Mutating a minibinder against a MIP18 family-like protein

The target was a MIP18 family-like domain-containing protein from Actinomycetes. Its binding site consisted mostly of loops, with prolines and aromatic rings set among polar groups, and the binder was a helical miniprotein of 63 residues. All structures and binding effects described here were predicted by computer, and none was measured in a lab.

Target sequence: MTENNPTDNVQRQRPENQTPEREALAFDVLEYMHDVIDPELGINVVDLGLVYDVWVEDRDGEDVAVINMTLTSPACPLTDVIEDQTQAALVGNGIVDKMDLEWVWLPPWGHHMITEDGREQLRALGFAV

Starting binder: PSELERWLEENGDEYFDTEIELLAELFGYSPEEYLERMERTPGAEEYARIIREYYEEYKRRRQ

Predicted structure:
């Protein structure tokens, strides 16, 4: 078995008592995640509802963005592409010092998670969302 | 039972009614092809096995 077991929830837990500064940085991280594009749909991962949680941790004096996110399917072979885009969007733009992207598979992604902007884009492509 | 199994016991019929066909449509696969690809994905083998088990039971009930 690999280190990722999608049949049980293995995601890290958001720390308690986040400061307002860390919450603000986490919102900035989420905003920059709109630059990360699902390569199969051409729509950003936030509008597809693929980002389940984001927070920032201090690890040895560095800001580390922790991202819990999923794909429309665990069968999707594009984790490396999304990881590379996320690194560029967050670390490459200087938002945080490091990122720690954790793939989570529970709950399974569903169409109800898509934002209204995401639905508009999918409807323009012909999907009945 | 695993967390996935518990989730499917509560949500599986709705998931199979709505989401698996949408996911297959997004990727251009039949639901069967979608499941077969999932079964071959490293790290997702147990996930896929459980999904198929519940899906086959779901299909049997709907005949």
């Amino acid at each position: 078995m690999t280190e990722n077991n999608p049949t049980d929830n293995v995601q890290r837990q958001r720390p308690e008592n986040q400061t307002p500064e860390r919450e603000a940085l986490a919102f900035d991280v989420l905003e920059y995640m709109h630059d990360v594009i699902d390569p199969e749909l051409g729509i950003n991962v936030v509008d597809l509802g693929l980002v389940y949680d984001v927070w920032v941790e201090d690890r040895d004096g560095e800001d580390v963005a922790v991202i819990n996110m999923t794909l429309t399917s665990p069968a999707c072979p594009l984790t490396d592409v999304i990881e590379d885009q996320t690194q560029a969007a967050l670390v490459g733009n200087g938002i945080v010092d490091k990122m720690d992207l954790e793939w989570v598979w529970l709950p399974p992604w569903g169409h109800h998670m898509i934002t209204e902007d995401g639905r508009e884009q999918l409807r323009a492509l012909g999907f009945a969302v | 039972p695993s967390e996935l199994e518990r989730w499917l016991e509560e949500n599986g019929d709705e998931y199979f009614d709505t989401e698996i066909e949408l996911l297959a449509e997004l990727f251009g696969y039949s639901p069967e092809e979608y499941l077969e690809r999932m079964e071959r994905t490293p790290g997702a083998e147990e996930y896929a096995r459980i999904i198929r088990e519940y899906y086959e039971e779901y299909k049997r009930r709907r005949q």

At the start, the binder's first helix made most of the contact. It ran from the target's N-terminal stretch around T7, past target residues L106 to H111, to a hydrophobic patch formed by the target's L41, W109 and F127. Each trial mutated the best design so far, called the parent, and was compared with it.

Trial 1 was Y15L+L26M, both in the first helix. Y15 rested on target P108, and L26 sat against target L41, W109 and F127. Computed binding stayed about the same, and the parent was kept. The binder shifted: L15 had no lasting contact, M26 traded target W109 for L122, and binder W7 reached target L106. New contacts may have offset the lost ones.

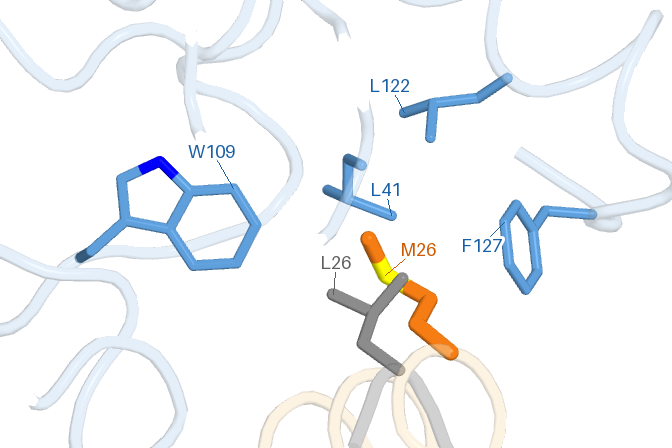
L26M beside target L41, W109, L122 and F127, with the old side chain in gray, the new one in orange and target residues in blue. These views use one predicted model apiece and draw its polar contacts as dashes; a bond that most other predictions lack is treated as absent in the text.

Trial 2, Y47N, replaced a third-helix tyrosine that lay against target P6 and P74. The variant underperformed in silico and was dropped. It could not be placed reliably on the target, so there were no new contacts to inspect. Aromatic rings pack well against prolines, and this particular parent may have depended on that support.

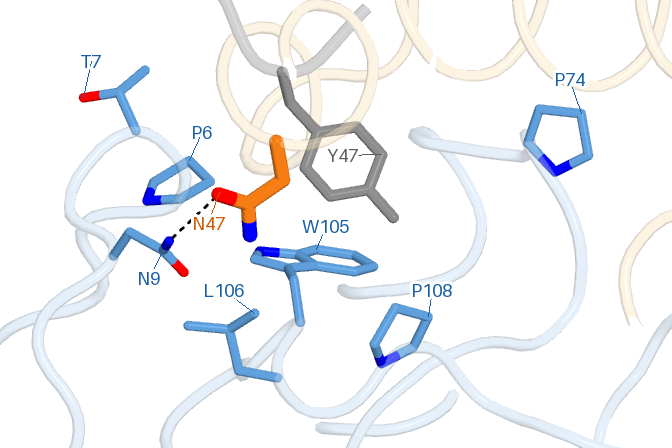
Y47N with nearby target residues, including P6, P74 and W105.

In trial 3, E19Q+F27L changed two first-helix positions. E19 touched target G110 and hydrogen-bonded to the backbone and side chain of target H111, while F27 leaned on target E40 and T72. The pair performed on a par with the parent in silico and was not kept. Q19 still touched G110 and H111 but lost the hydrogen bonds, and L27 moved to target S73. The contacts did not explain why those losses cost so little.

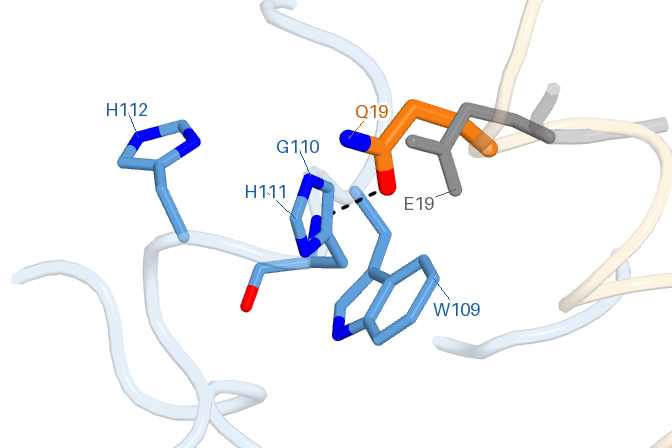
E19Q next to target W109, G110, H111 and H112.

Trial 4 made E3H near the binder's N-terminus, where E3 hydrogen-bonded along target T7, D8 and N9. Computed binding was essentially unchanged, so the parent stayed. H3 hydrogen-bonded to target D8 and touched target V10, apparently replacing one set of polar contacts with another of similar worth.

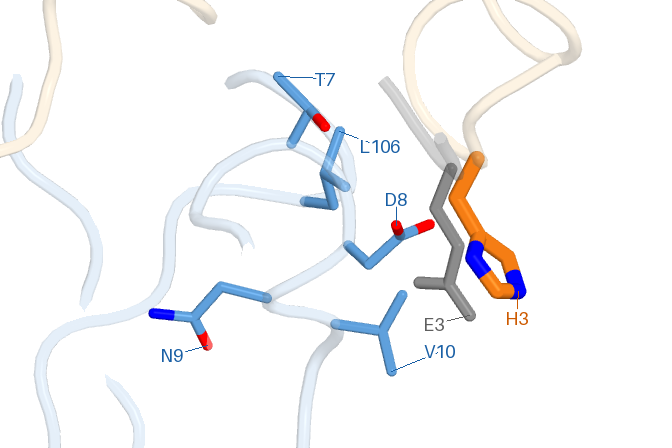
E3H with target T7, D8, N9, V10 and L106.

Trial 5, T41F, put a ring in the loop between the binder's second and third helices, where T41 touched target A75. The variant was expected to bind about as well as the parent and was set aside. F41 reached target L71, T79 and W105, but binder Y47 came away from target P6 and P74. The gain and the loss may have cancelled.

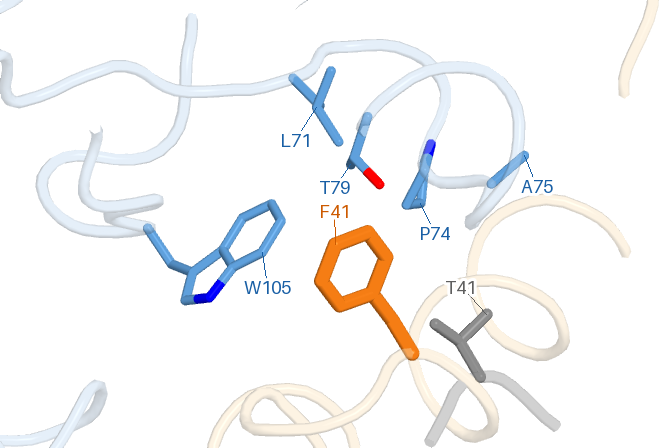
T41F among target L71, P74, A75, T79 and W105.

Trial 6 combined W7H+Y47Q. Both old residues rested on target prolines, W7 on P108 and Y47 on P6 and P74. Computed binding went down, and the parent was retained. No dependable model of the complex emerged. Smaller, more polar side chains probably covered the prolines less well, although the two mutations' effects could not be separated.

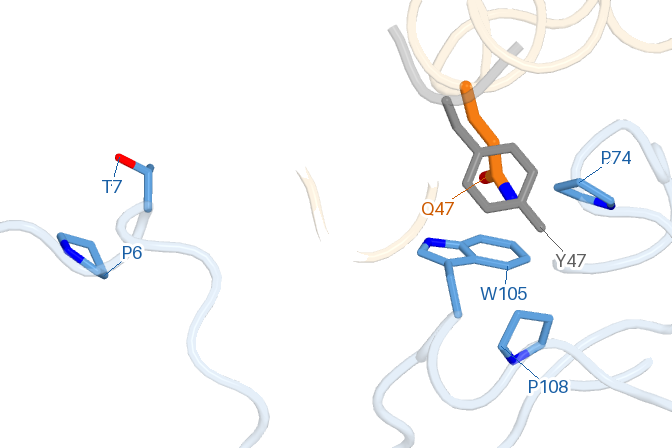
Y47Q with target P6, T7, P74, W105 and P108.

Trial 7, E3G+W7I, altered the glutamate that ran along target T7 to N9 and the tryptophan on target P108. This design was expected to be a weaker binder and was discarded. Its position on the target was uncertain. Glycine may have loosened the start of the helix, or isoleucine may have been a poor substitute for a broad, flat ring.

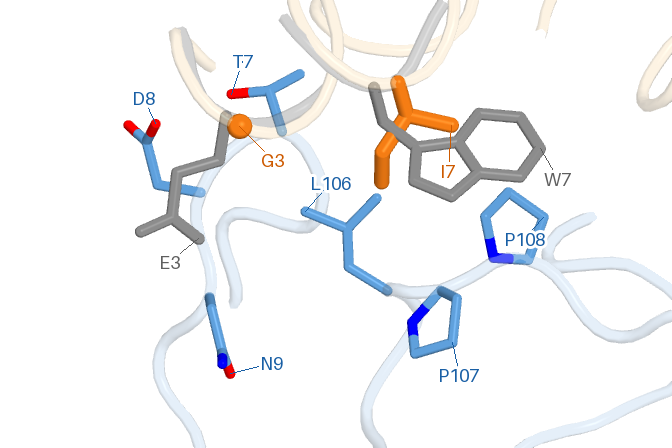
E3G+W7I laid onto the parent's pose, near target T7 to N9 and L106 to P108.

Trial 8, E19D, shortened the acidic side chain that touched target G110 and hydrogen-bonded to target H111. Computed binding went up, and this variant became the parent. D19 kept the bonds to both the backbone and the side chain of H111, and binder M38 gained a contact with target P74. Aspartate has one less methylene than glutamate, so it plausibly made the same bonds with less flexibility to give up.

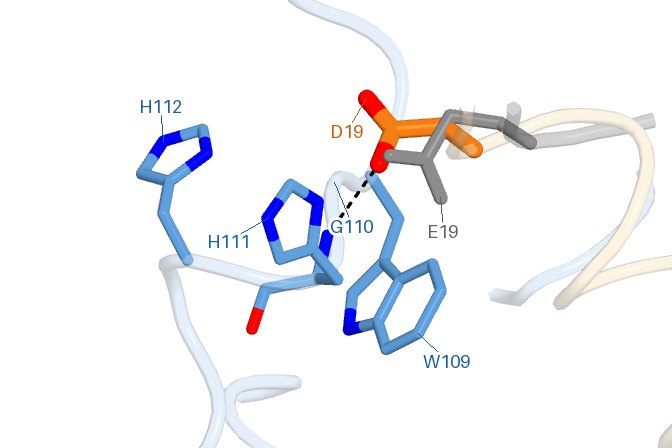
E19D beside target W109, G110, H111 and H112.

Trial 9 was Y34Q, in the second helix. In the new parent, Y34 hydrogen-bonded to the backbone of target T72 and lay against target S73. The mutation underperformed in silico and was not carried forward. Q34 made no consistent contact with the target. Glutamine can form hydrogen bonds too, but it likely lacked the reach and rigidity of the tyrosine.

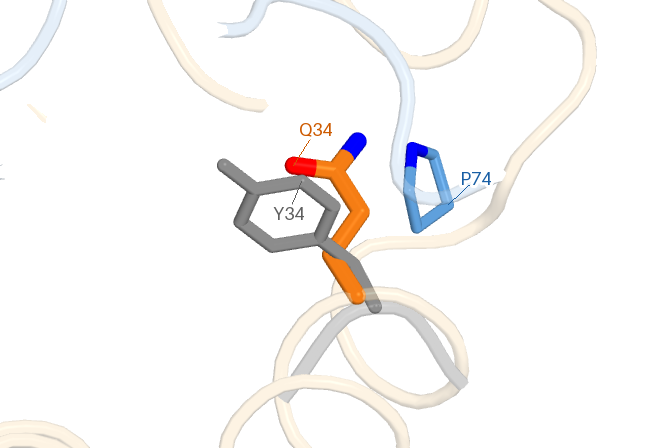
Y34Q near target P74, with the old binder laid onto the new pose.

Trial 10 paired L26Y+Y47M. L26 occupied the patch of target L41, W109 and F127, and Y47 now touched target P6, T7 and W105. Computed binding went down sharply, leaving the parent in place. The variant had no convincing docked arrangement. A bulky tyrosine with a polar tip may have fitted the patch badly, but losing the ring at position 47 could also have mattered.

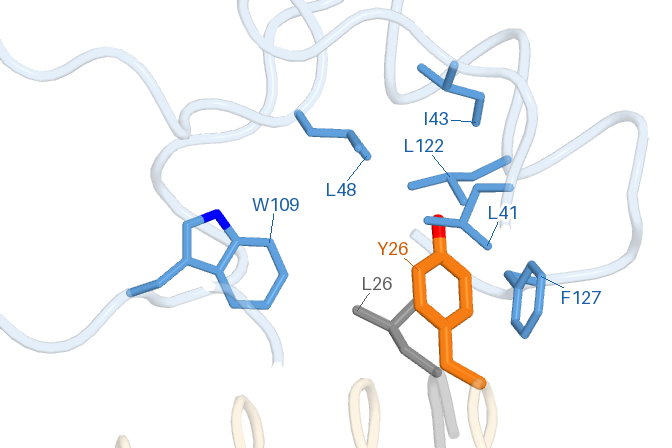
L26Y with target L41, I43, L48, W109, L122 and F127.

Trial 11 was D19L+L22F. D19 held the hydrogen bonds to target H111, and L22, a helical turn away, nestled against target W109, H111 and V129. The result was expected to be a weaker binder and was dropped. F22 kept the same partners, whereas L19 only touched target W109. Since leucine's side chain cannot hydrogen-bond, the lost link to H111 was a likely cause, though the larger F22 may have contributed.

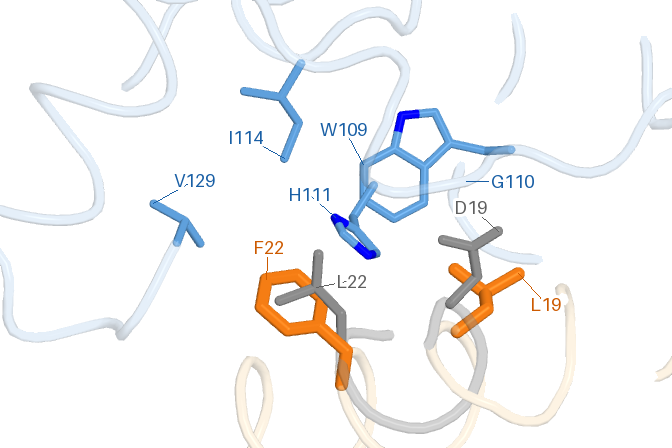
D19L+L22F with target W109, G110, H111, I114 and V129.

Trial 12, L4A, trimmed a leucine that touched target T7 and L106 and shared a backbone hydrogen bond with T7. It underperformed the parent in silico and was not kept. A4 retained only the L106 contact, and neighboring binder E3 lost its backbone bonds to target T7 and D8. Alanine probably offered too little nonpolar surface at this end of the helix.

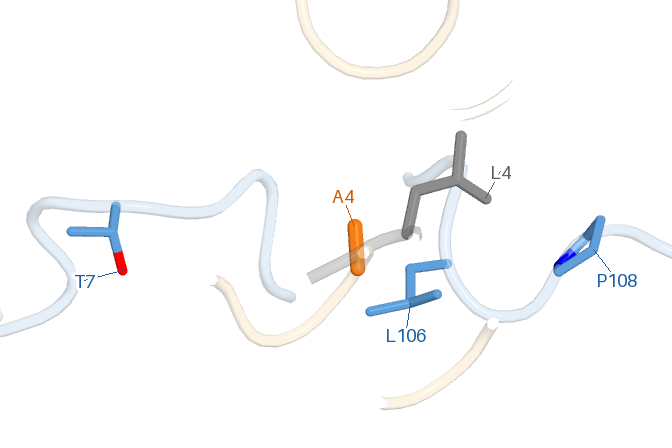
L4A near target T7, L106 and P108.

Trial 13, D19N, swapped the aspartate bonded to target H111 for a neutral residue of nearly the same shape. Computed binding went down, so D19 stayed. N19 still touched target G110 and bonded to the H111 backbone, but it lost the bond to the histidine's side chain. This suggested that, at this short length, a carboxylate suited the histidine better than an amide did.

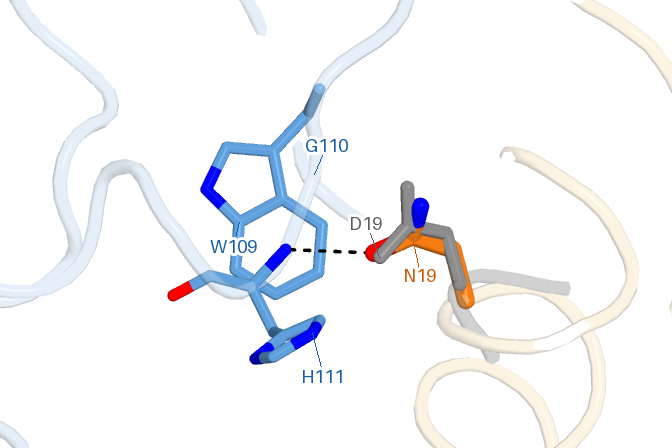
D19N beside target W109, G110 and H111.

In trial 14, Y15I replaced the tyrosine resting on target P108. The variant was expected to be a much weaker binder and was discarded. It found no well-defined place on the target. Leucine had been tolerated here alongside L26M, so loss of the ring may not have been the whole explanation. Isoleucine branches next to the backbone, which may have suited the helix or its packing poorly.

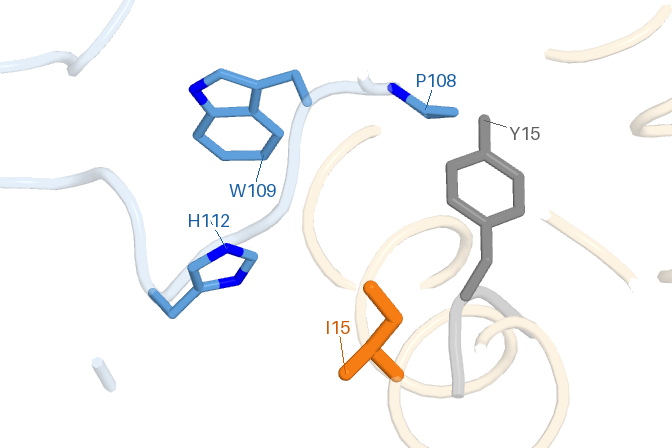
Y15I with target P108, W109 and H112.

Trial 15, L4M, returned to the leucine that lay against target T7 and L106. It outperformed the parent in silico and was carried forward with E19D. M4 touched target L106 and P108, binder W7 gained L106, and binder M38 and G43 engaged target W105, the latter through a backbone hydrogen bond. Meanwhile, contacts with target T7 disappeared. The longer, more flexible methionine seemed to settle the binder onto the target's W105 to P108 loop, which was apparently worth more than the hold on T7.

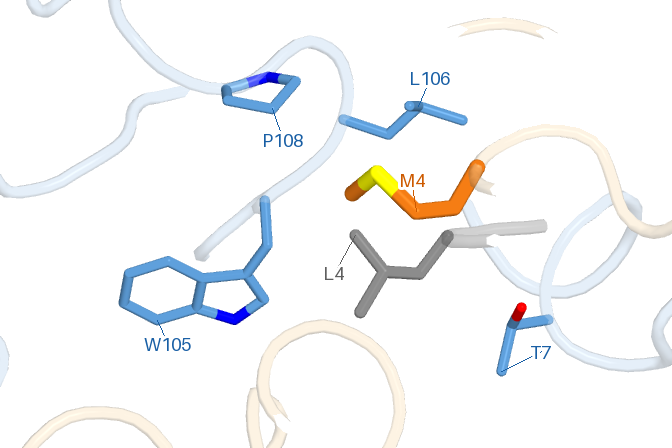
L4M with target T7, W105, L106 and P108.

Trial 16 was F27H+Y47N. In this parent, F27 sat among target E40, L41, T72 and S73, and Y47 touched only target W105. Computed binding went up by a large margin, and both mutations entered the parent. H27 hydrogen-bonded to E40 and to the side chain and backbone of T72, while also touching target S73 and P74. N47 stayed against W105, and binder L26 regained target W109.

Histidine plausibly satisfied polar groups that phenylalanine could only cover, but F27H was never tested alone, so the gain belonged to the pair. Y47N had lowered computed binding in trial 2, when the tyrosine still lay on target P6 and P74. With those contacts already gone, the ring may have become easier to spare.

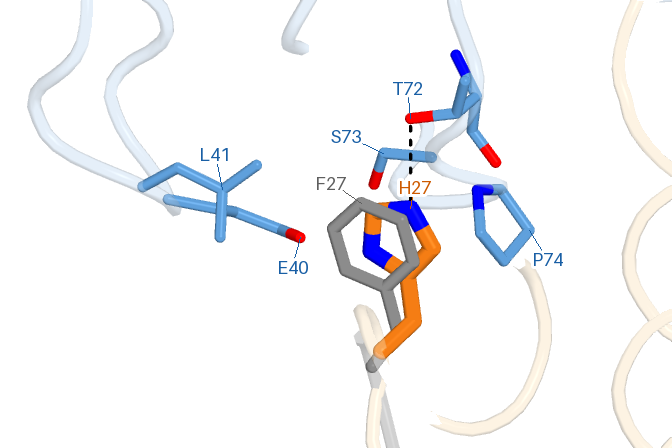
F27H among target E40, L41, T72, S73 and P74.

Trial 17, T41A, shrank a loop residue that only grazed target P74. Computed binding held roughly level, and the parent kept its threonine. A41 sat against P74. Together with T41F, this suggested that side-chain size mattered little at this position.

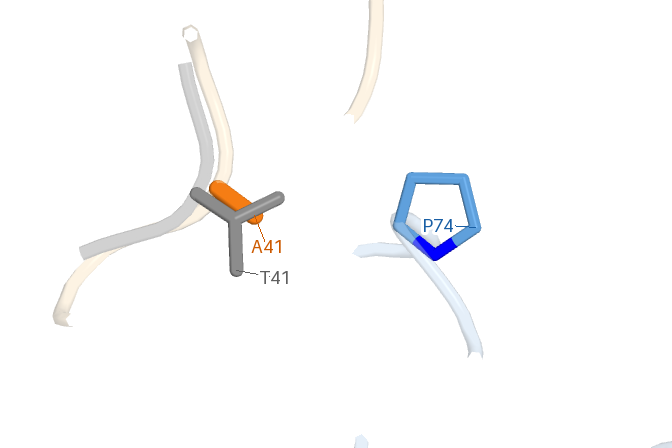
T41A beside target P74.

Trial 18 joined L22Y+R37K. L22 contacted target W109, H111 and V129, and R37, in the second helix, lay on target P74. The pair underperformed badly in silico and was dropped. Both new residues kept the old partners, and Y22 added target I114, so the contacts offered no clear explanation. Crowding or a partly buried hydroxyl at position 22 was possible, as was a cost from the lysine.

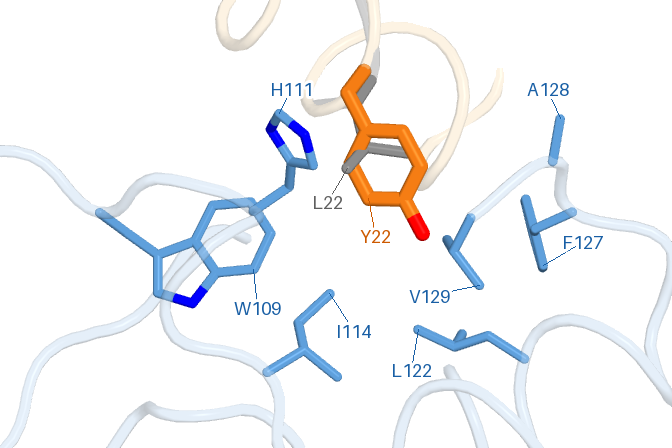
L22Y with surrounding target residues, including W109, H111, I114 and V129.

Trial 19 was H27K+Y29W. H27 hydrogen-bonded to target E40 and T72, and Y29, in the loop after the first helix, rested on target P74. This variant was expected to be a far weaker binder, and the parent stood. K27 formed a salt bridge with E40 and still bonded to T72, but lost the T72 backbone bond and the P74 contact. W29 merely brushed target S73, and binder L26 left target W109. The new charge pair apparently could not make up for a poorer fit around P74 and W109.

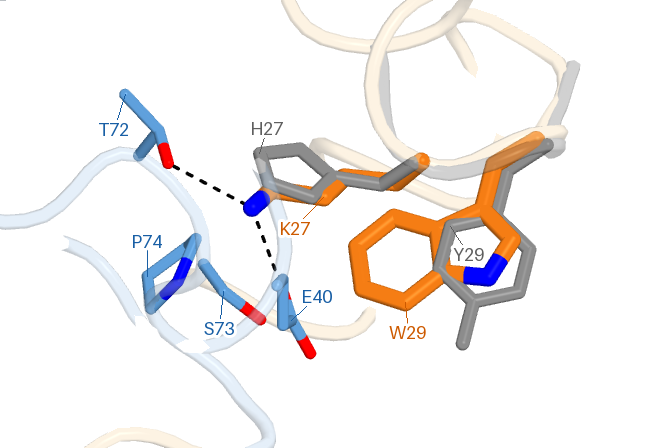
H27K+Y29W with target E40, T72, S73 and P74.

The best design overall came from trial 16 and carried L4M+E19D+F27H+Y47N. It was expected to be a much stronger binder than the starting design, and its interface was predicted with confidence.

Final binder: PSEMERWLEENGDEYFDTDIELLAELHGYSPEEYLERMERTPGAEENARIIREYYEEYKRRRQ

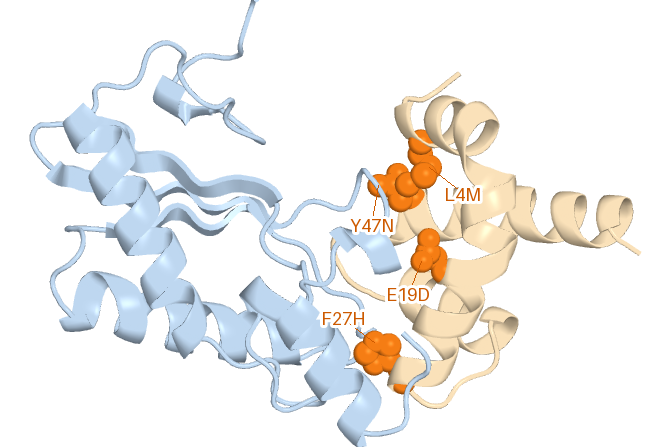
The whole final complex, with the target in pale blue, the binder in pale orange and the side chains that differ from the start as orange spheres.

For this target, the predictions favored a first helix that combined nonpolar packing with well-placed hydrogen bonds. Binder position 19 did best as aspartate, bonded to target H111. Position 27 did best as histidine, bridging target E40 and T72, in a design that also had N47 against target W105. Binder L22 and L26 covered the hydrophobic surface around target W109, while binder M4, W7 and Y15 covered target L106 to P108. Beyond that helix, binder Y34 reached the backbone of target T72 and joined binder Y29, R37 and M38 around target P74.

The predictions disfavored alanine at binder position 4, isoleucine at 15, asparagine at 19 and glutamine at 34. On the less direct evidence of paired mutations, they also argued against replacing W7, or placing leucine at 19, tyrosine at 22 or 26, or lysine at 27 with tryptophan at 29. Position 41 tolerated both large and small side chains, and contact with the target's N-terminal stretch appeared dispensable once the binder sat well on the target's W105 to P108 loop.